User: How can a small helical binder grip a tail assembly chaperone, whose binding site mixes oily side chains with polar and charged ones?

Target: MATRTATSKSPAAQAPDDKPFDFNLDAVKAEVESTPFRVHWNGRRFTFKHMQDLDSWELLAAADSGEANAVMGSLRLALGDEWEEFRKVPMPQYKLMPLFKAYQAHCGMDSGESSASSDS

Starting binder: SEIRRLHQYVKTRLEFAQAFKGFMKEYFKQGLRQIDSLIRAGEQDEAVLRRIKADLKAEAEEILGKLSAREEELKQELAEVEAMLAAEEAS

Backbone model:
Amino acid sequence: MATRTATSKSPAAQAPDDKPFDFNLDAVKAEVESTPFRVHWNGRRFTFKHMQDLDSWELLAAADSGEANAVMGSLRLALGDEWEEFRKVPMPQYKLMPLFKAYQAHCGMDSGESSASSDS
Amino acid sequence: SEIRRLHQYVKTRLEFAQAFKGFMKEYFKQGLRQIDSLIRAGEQDEAVLRRIKADLKAEAEEILGKLSAREEELKQELAEVEAMLAAEEAS
Repeated sequence: MATRTATSKSPAAQAPDDKPFDFNLDAVKAEVESTPFRVHWNGRRFTFKHMQDLDSWELLAAADSGEANAVMGSLRLALGDEWEEFRKVPMPQYKLMPLFKAYQAHCGMDSGESSASSDS
Repeated sequence: SEIRRLHQYVKTRLEFAQAFKGFMKEYFKQGLRQIDSLIRAGEQDEAVLRRIKADLKAEAEEILGKLSAREEELKQELAEVEAMLAAEEAS
């Protein structure tokens, strides 16, 4: 029926359990490829999840925690299982801010659109 | 001096606030674009998607509003400390 609207409906994309549903969350894919952010710290590489891959429940909770806790919480969520190893070495304040700014810039550049144009 | 330490502290907190506000703004923007893409695809219930979009916009406005208020608070604190630093150096 909707031949002009490019749908991704193919026989292979049908729902696996055959039960009716009102919304297919499994069919929702990231709009852009989300590349992880890779950081060299204390002689090894650490991988931060892209902001699109963060746990939204936890990130929104962190947003209410104050600016330093929100930054730290975002980095903890981004590192996931690597967080405990990452925090074993003291992080001086002068490194923390450049780290977060680089992470933010990575995620914003991957989305393509400049946030500066949307600020105006 | 103690005023210089306070100045550096407030500058750092302002930088955190600005960086996190920018991070969350981009996060919400990406979320809203995703919903618009789902609406254009036409494979999901549009009325449901429009409700989800409205809810996300309201939450984005609330959270970004709080982050903007905190940013302004820190800007005012920084201006006060910079005035204290200037007065100390003039004496």

Expert: It has to cover the nonpolar surface while giving buried polar groups a partner. All structures and binding outcomes here are computed from modeled complexes, not measured. Each candidate is compared with the template, the best design so far.

User: What is the expected binding outcome of R13L with A17V?

Expert: Probably unchanged binding. Both positions in the binder's first helix still touch target Glu67, but leucine cannot form Arg13's salt bridge, suggesting that this charge pair is dispensable. The template stays.

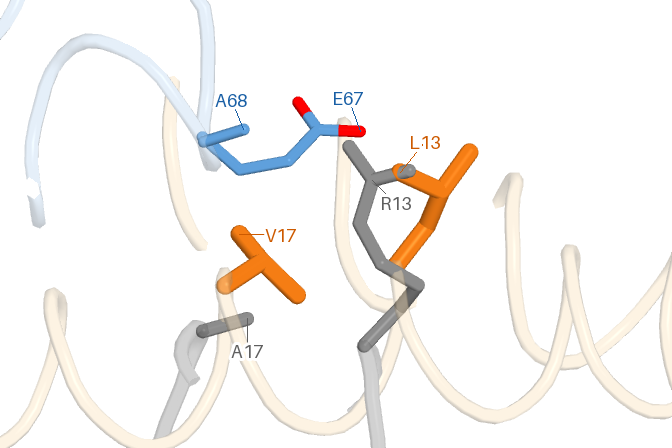
R13L and A17V beside target Glu67 and Ala68, with old side chains gray, new ones orange and target residues blue. In every panel, a dashed line is a polar contact in that particular model; the discussion ignores those that don't recur across predictions.

User: So if I introduce E26L and D45S, does binding go down?

Expert: No, it is predicted to go up, and this becomes the template. Binder Leu26 gives up glutamate's hydrogen bond to target Ser111, keeps Met51 and Gly108, and adds Cys107. Leucine plausibly suits that largely nonpolar patch, though the loop replacement, which removes a faint contact with target Asp22, may contribute.

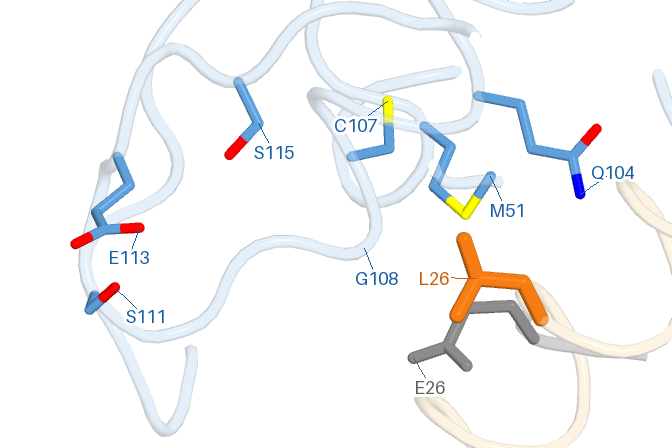
E26L near target Met51, Cys107, Gly108 and Ser111.

User: If the template acquires F16G, Y27F, Q34R and R70N, which direction would binding move?

Expert: Downward, most likely. Glycine abandons most of binder Phe16's packing against target Glu67, Ala68, Val71, Leu96 and Met97. Phe27 touches more residues but loses the hydrogen bond to target Ser56. Arg34 keeps one of two bonds to the target backbone, and Asn70 trades a salt bridge with Glu67 for a hydrogen bond. Any of these could matter.

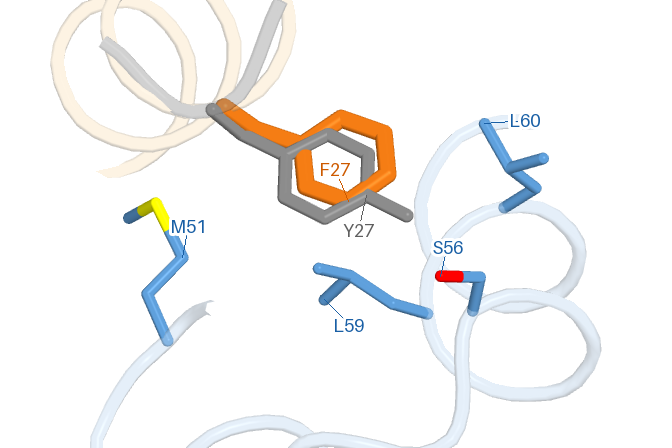
Y27F beside target Met51, Ser56, Leu59 and Leu60.

User: Does the R51K variant bind more tightly than the template?

Expert: No, about as tightly, by prediction. Neither side chain at this second-helix position makes lasting contact with the target.

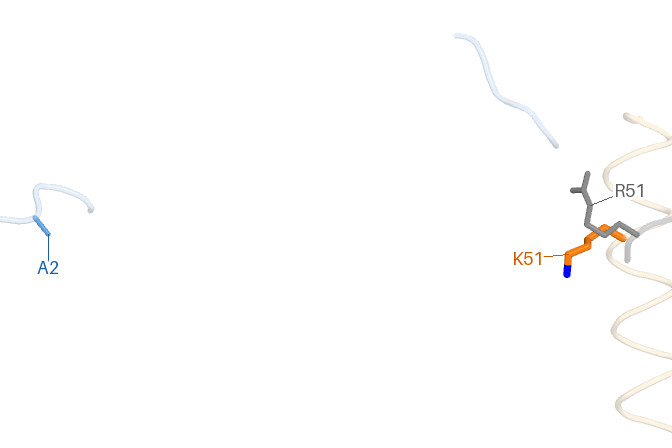
R51K with target Ala2.

User: Classify the effect of F23W with I63A on binding as increased, decreased or unchanged.

Expert: Decreased, in the model. Binder Phe23 sits among target Met51, Leu59, Phe100, Tyr103 and Gln104. Tryptophan exchanges Leu59 for Leu54, and binder Phe16 loses target Val71, so the larger ring may fit awkwardly. Ala63 also gives up weak target contacts and might loosen the binder's own packing.

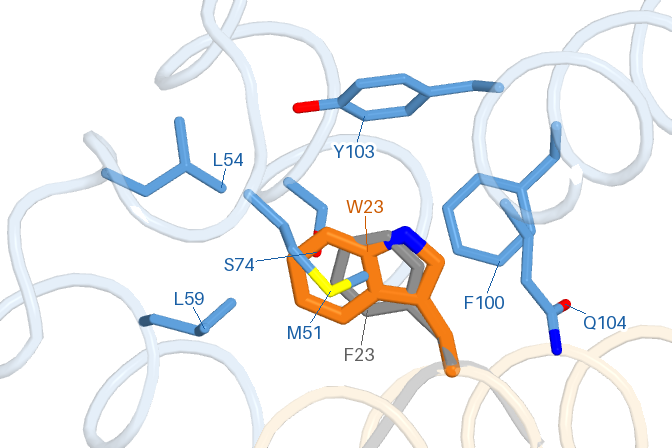
F23W among target Met51, Leu54, Leu59, Phe100 and Tyr103.

User: What should I expect from A19L, G22M, Y27K and L67E?

Expert: Probably greatly diminished binding, with no reliable placement of the binder. In the template, Ala19 lies against target Met97 and Phe100, Gly22's backbone bonds to target Gln104, and Tyr27 meets target Ser56 and Leu59. Binder Leu67 only grazes target Ala63. Crowding or new charges near oily surface could be responsible, but the causes cannot be separated.

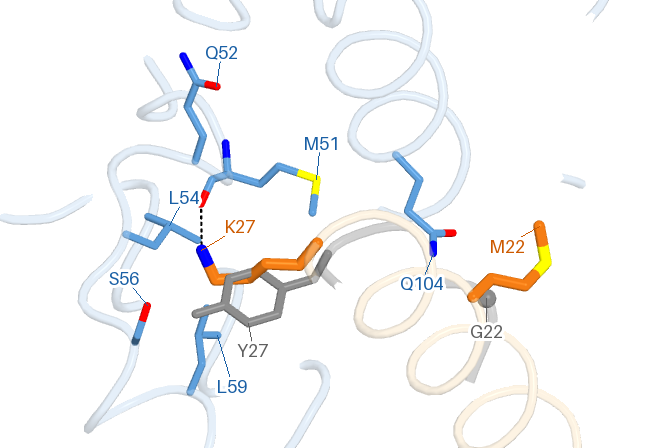
Y27K and G22M with target Ser56, Leu59 and Gln104.

User: If I introduce E15Q and A17K, does binding drop?

Expert: No, it is predicted to hold steady. Binder Gln15 gains a hydrogen bond to target Gln93, and Lys17 touches target Glu67 as alanine does. Exposed polar contacts compete with water, which may explain the lack of benefit. The template stays.

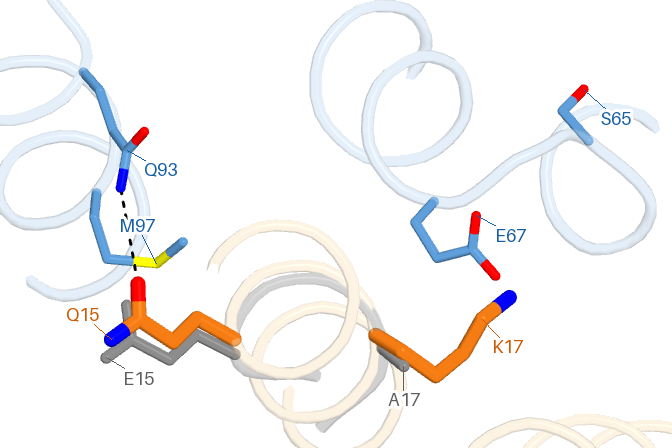
E15Q and A17K near target Glu67, Gln93 and Met97.

User: Suppose the template acquires L26V and Y27I. Which way does binding move?

Expert: Sharply downward, most likely. Binder Val26 loses leucine's contacts with target Met51, Cys107 and Gly108, while Ile27 touches Met51 and Leu59 but cannot bond to Ser56. The binder shifts, and its Phe28 leaves target Leu60. Oiliness alone seems insufficient here; reach and shape probably count too.

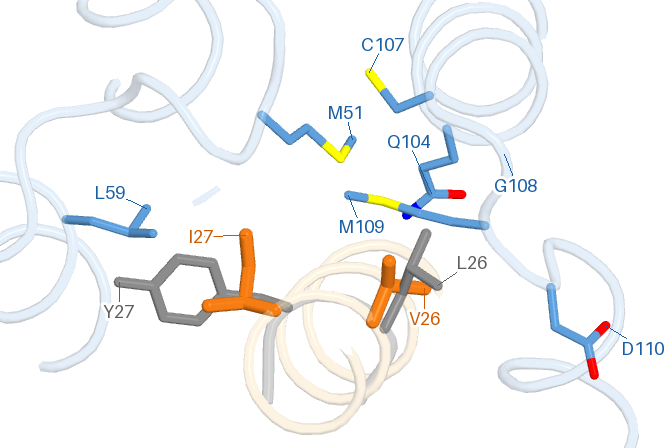
L26V and Y27I near target Met51, Leu59 and Cys107.

User: Does a variant with F16W, Y27E, L38F and Q44I bind more tightly?

Expert: No, far less tightly, as modeled. Binder Trp16 keeps phenylalanine's partners and adds target Gln93, while Phe38 still touches target Val28. However, Glu27 loses the Ser56 bond and puts a charge beside target Leu59, and Ile44 loses the bond to target Asn24's backbone. Those changes are plausible causes, though none is isolated.

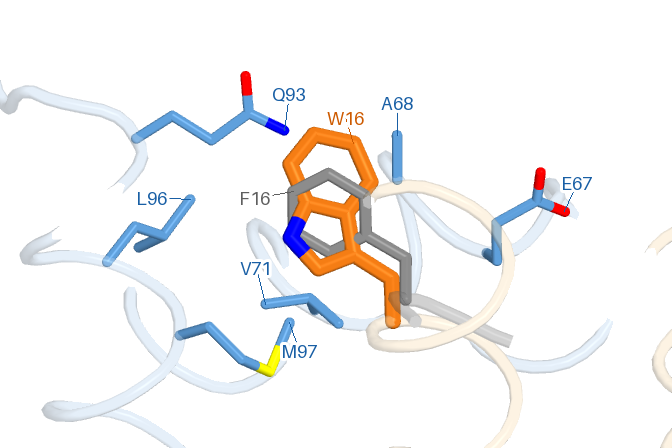
F16W among target Val71, Gln93, Leu96 and Met97.

User: How would you classify L67V?

Expert: Predicted binding is unchanged. Binder Leu67, in the second helix, only brushes target Ala63, so valine has little to lose. The template stays.

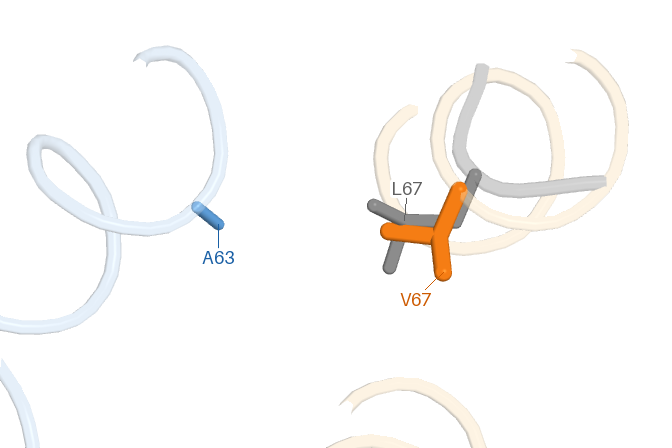
L67V near target Ala63.

User: What is the expected outcome of I63L with R70S?

Expert: Probably unchanged binding. Binder Leu63 settles against target Ala63, while Ser70 loses arginine's salt bridge to target Glu67. Either both effects are small or they cancel, and the template stays.

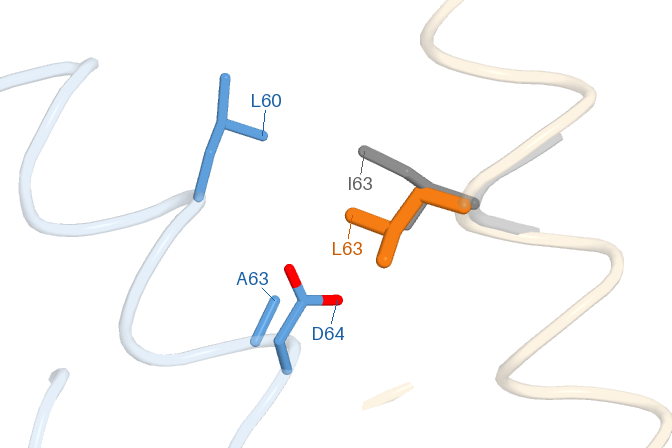
I63L near target Leu60, Ala63 and Asp64.

User: So if I introduce F23Q and Q30E, does binding go down?

Expert: Yes, it is predicted to drop steeply. Binder Gln23 bonds to target Ser74 but loses Leu59, Tyr103 and Gln104. Glu30 forfeits packing on target Met51 and hydrogen bonds to Gln52 and the Cys107 backbone, and binder Leu26 loses contacts too. A polar amide probably substitutes poorly for a ring in this oily pocket, though both replacements may contribute.

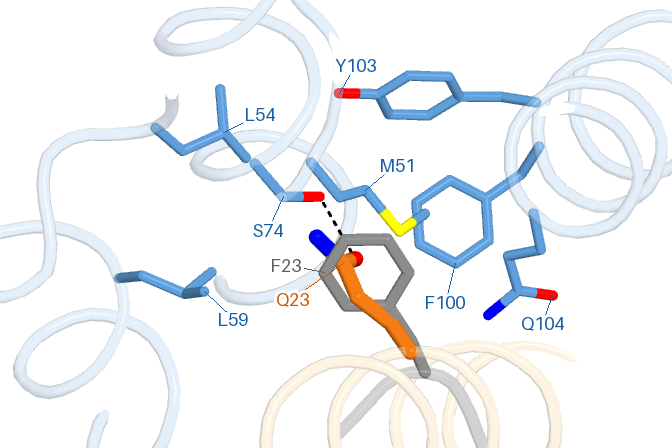
F23Q among target Met51, Leu59, Ser74 and Phe100.

User: With Q30K alone, which direction would binding move?

Expert: Probably nowhere. Binder Lys30 retains target Met51 and the Cys107 backbone bond, loses the Gln52 bond, and gains His50 and a salt bridge to Asp110. Meanwhile, binder Arg33 loses its bridge to target Glu31. Lysine, like glutamine, can donate a hydrogen bond, which may be what this position needs. The template stays.

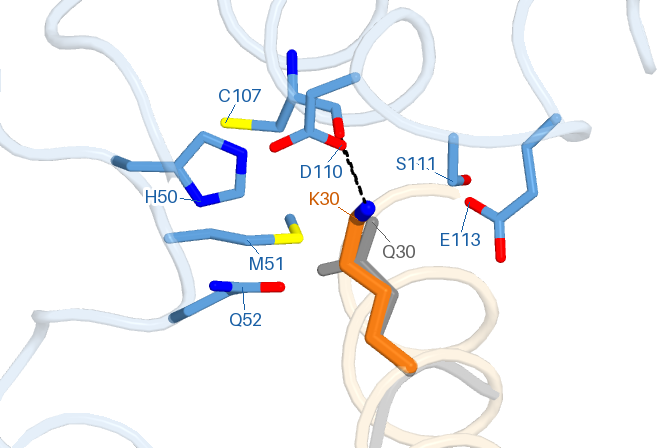
Q30K near target Gln52, Cys107 and Asp110.

User: Does the I52L variant bind more tightly?

Expert: No, just about as tightly in the prediction. Binder Ile52 makes only a glancing contact with target Phe23, and losing it appears to cost little. The template stays.

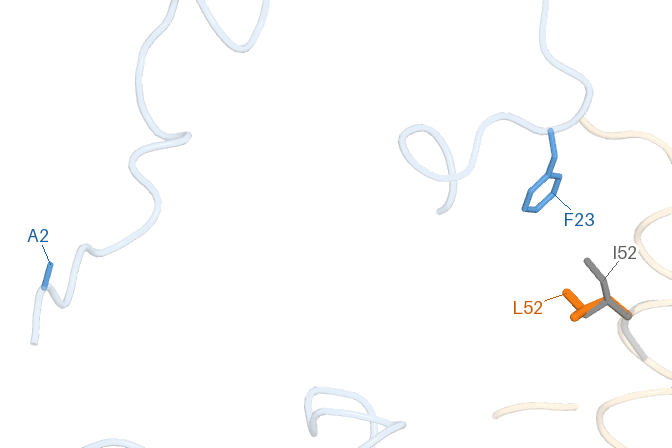
I52L with target Ala2 and Phe23.

User: Classify Y27F, F28V, Q44M and L74M together.

Expert: Predicted binding is decreased. Binder Phe27 cannot bond to target Ser56, Val28 no longer reaches target Leu60, and Met44 loses the bond to target Asn24's backbone. Met74 gains packing on target Glu67, apparently too little to offset these combined losses.

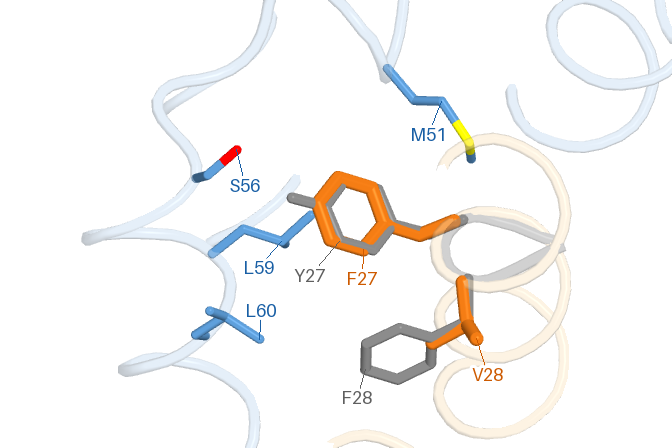
Y27F and F28V beside target Ser56, Leu59 and Leu60.

User: What is the expected outcome of F16M?

Expert: Probably improved binding, making this the template. Binder Met16 keeps target Glu67, Ala68, Val71 and Met97 but loses Leu96, while binder Glu15 now packs against Met97. The contacts alone do not explain the gain; a flexible chain may fit this hollow better than a rigid ring.

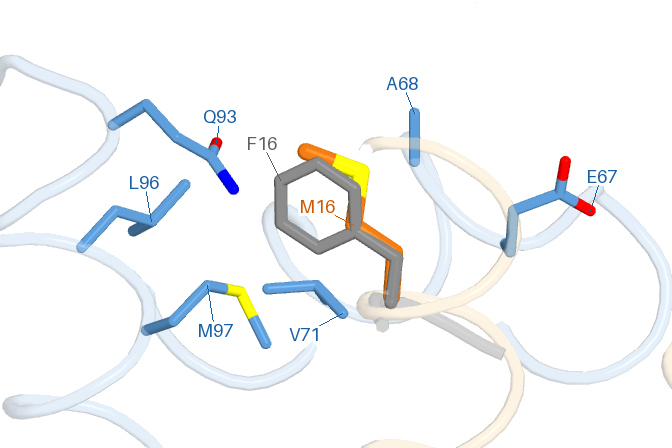
F16M among target Glu67, Ala68, Val71 and Met97.

User: If I introduce R13H, V48I, I63V and L78Y, does binding go down?

Expert: No, the prediction is that it rises, and all four enter the template. Binder His13 replaces the salt bridge to target Glu67 with a hydrogen bond. Ile48, larger than valine, turns faint contacts with target Asp22 and Phe23 into steady packing. Val63 remains marginal, and Tyr78 has no lasting target contact. The added packing may help, but no single replacement can claim the gain.

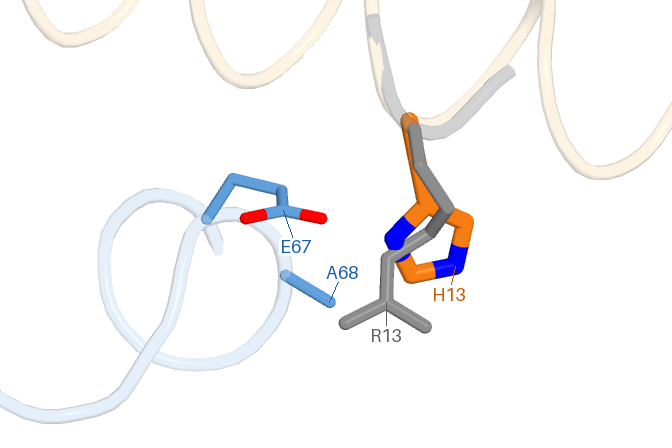
R13H beside target Glu67 and Ala68.

User: If the template acquires Y27R, where does binding move?

Expert: Downward, most likely. Binder Arg27 still bonds to target Ser56 and touches Leu59, even adding Met51. Yet binder Phe23 loses target Gln104, Leu26 loses Cys107, and Phe28 loses Leu60. This suggests that tyrosine's ring helps seat the helix in a way a hydrogen bond alone cannot.

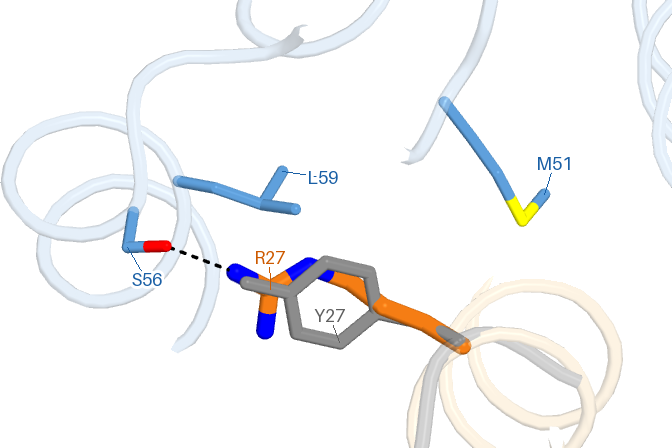
Y27R beside target Met51, Ser56 and Leu59.

User: Does the K29R variant bind more tightly than the template?

Expert: No, it is expected to bind about as tightly. Binder Arg29 keeps lysine's salt bridge to target Glu113 and adds a hydrogen bond to Ser115, but loses packing on Glu113. Either positive side chain seems adequate, and the template stays.

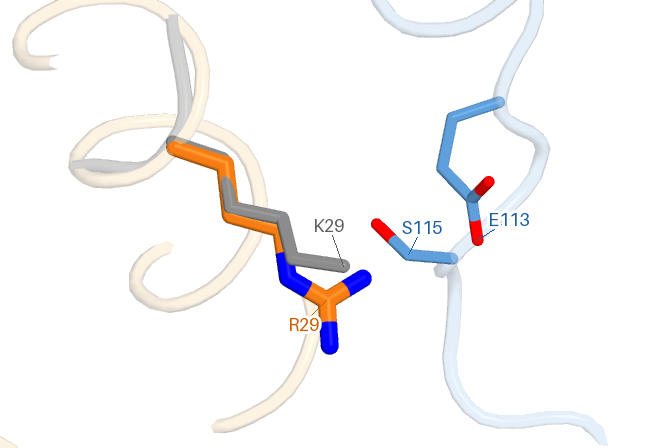
K29R near target Glu113 and Ser115.

User: Which design is best overall?

Expert: The one carrying R13H, F16M, E26L, D45S, V48I, I63V and L78Y. It has a confidently modeled interface and is predicted to bind far better than the start.

Final binder: SEIRRLHQYVKTHLEMAQAFKGFMKLYFKQGLRQIDSLIRAGEQSEAILRRIKADLKAEAEEVLGKLSAREEELKQEYAEVEAMLAAEEAS

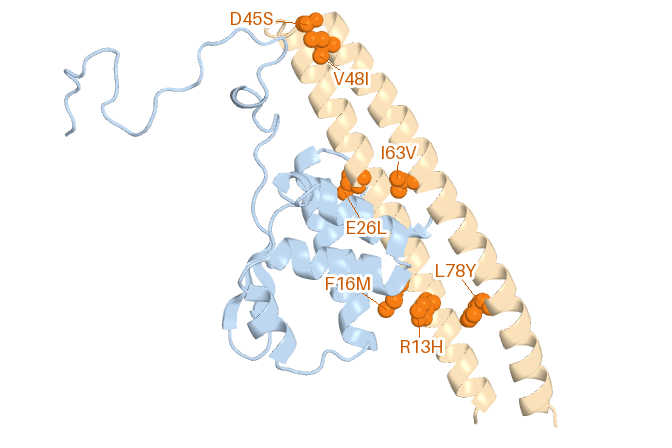
The final complex, with the target pale blue, the binder pale orange and side chains that differ from the start as orange spheres.

User: What does this target want from a binder?

Expert: The predictions favor a closely fitted, mostly nonpolar face on the first helix. That means methionine at binder position 16 against target Val71 and Met97, phenylalanine at 23 between Leu59 and Phe100, and leucine at 26 against Met51 and Cys107. Tyrosine at 27 supplies both a ring for target Leu59 and a hydroxyl for Ser56, with binder Phe20 and Phe28 extending the packing. The evidence is most direct at 16 and 27, where single replacements isolate the effect.

Farther along, they favor a hydrogen bond donor at binder position 30, and the best design uses Gln34 and Gln44 to bond to the target backbone, with Ile48 against target Phe23. Extra polar contacts around the edge bring little predicted benefit.

They argue against replacing binder Tyr27 and, less certainly, against stripping the side chain at 16, enlarging 19 and 22, putting a bulkier or polar residue at 23, shortening 26 or 28, or placing an acid at 30.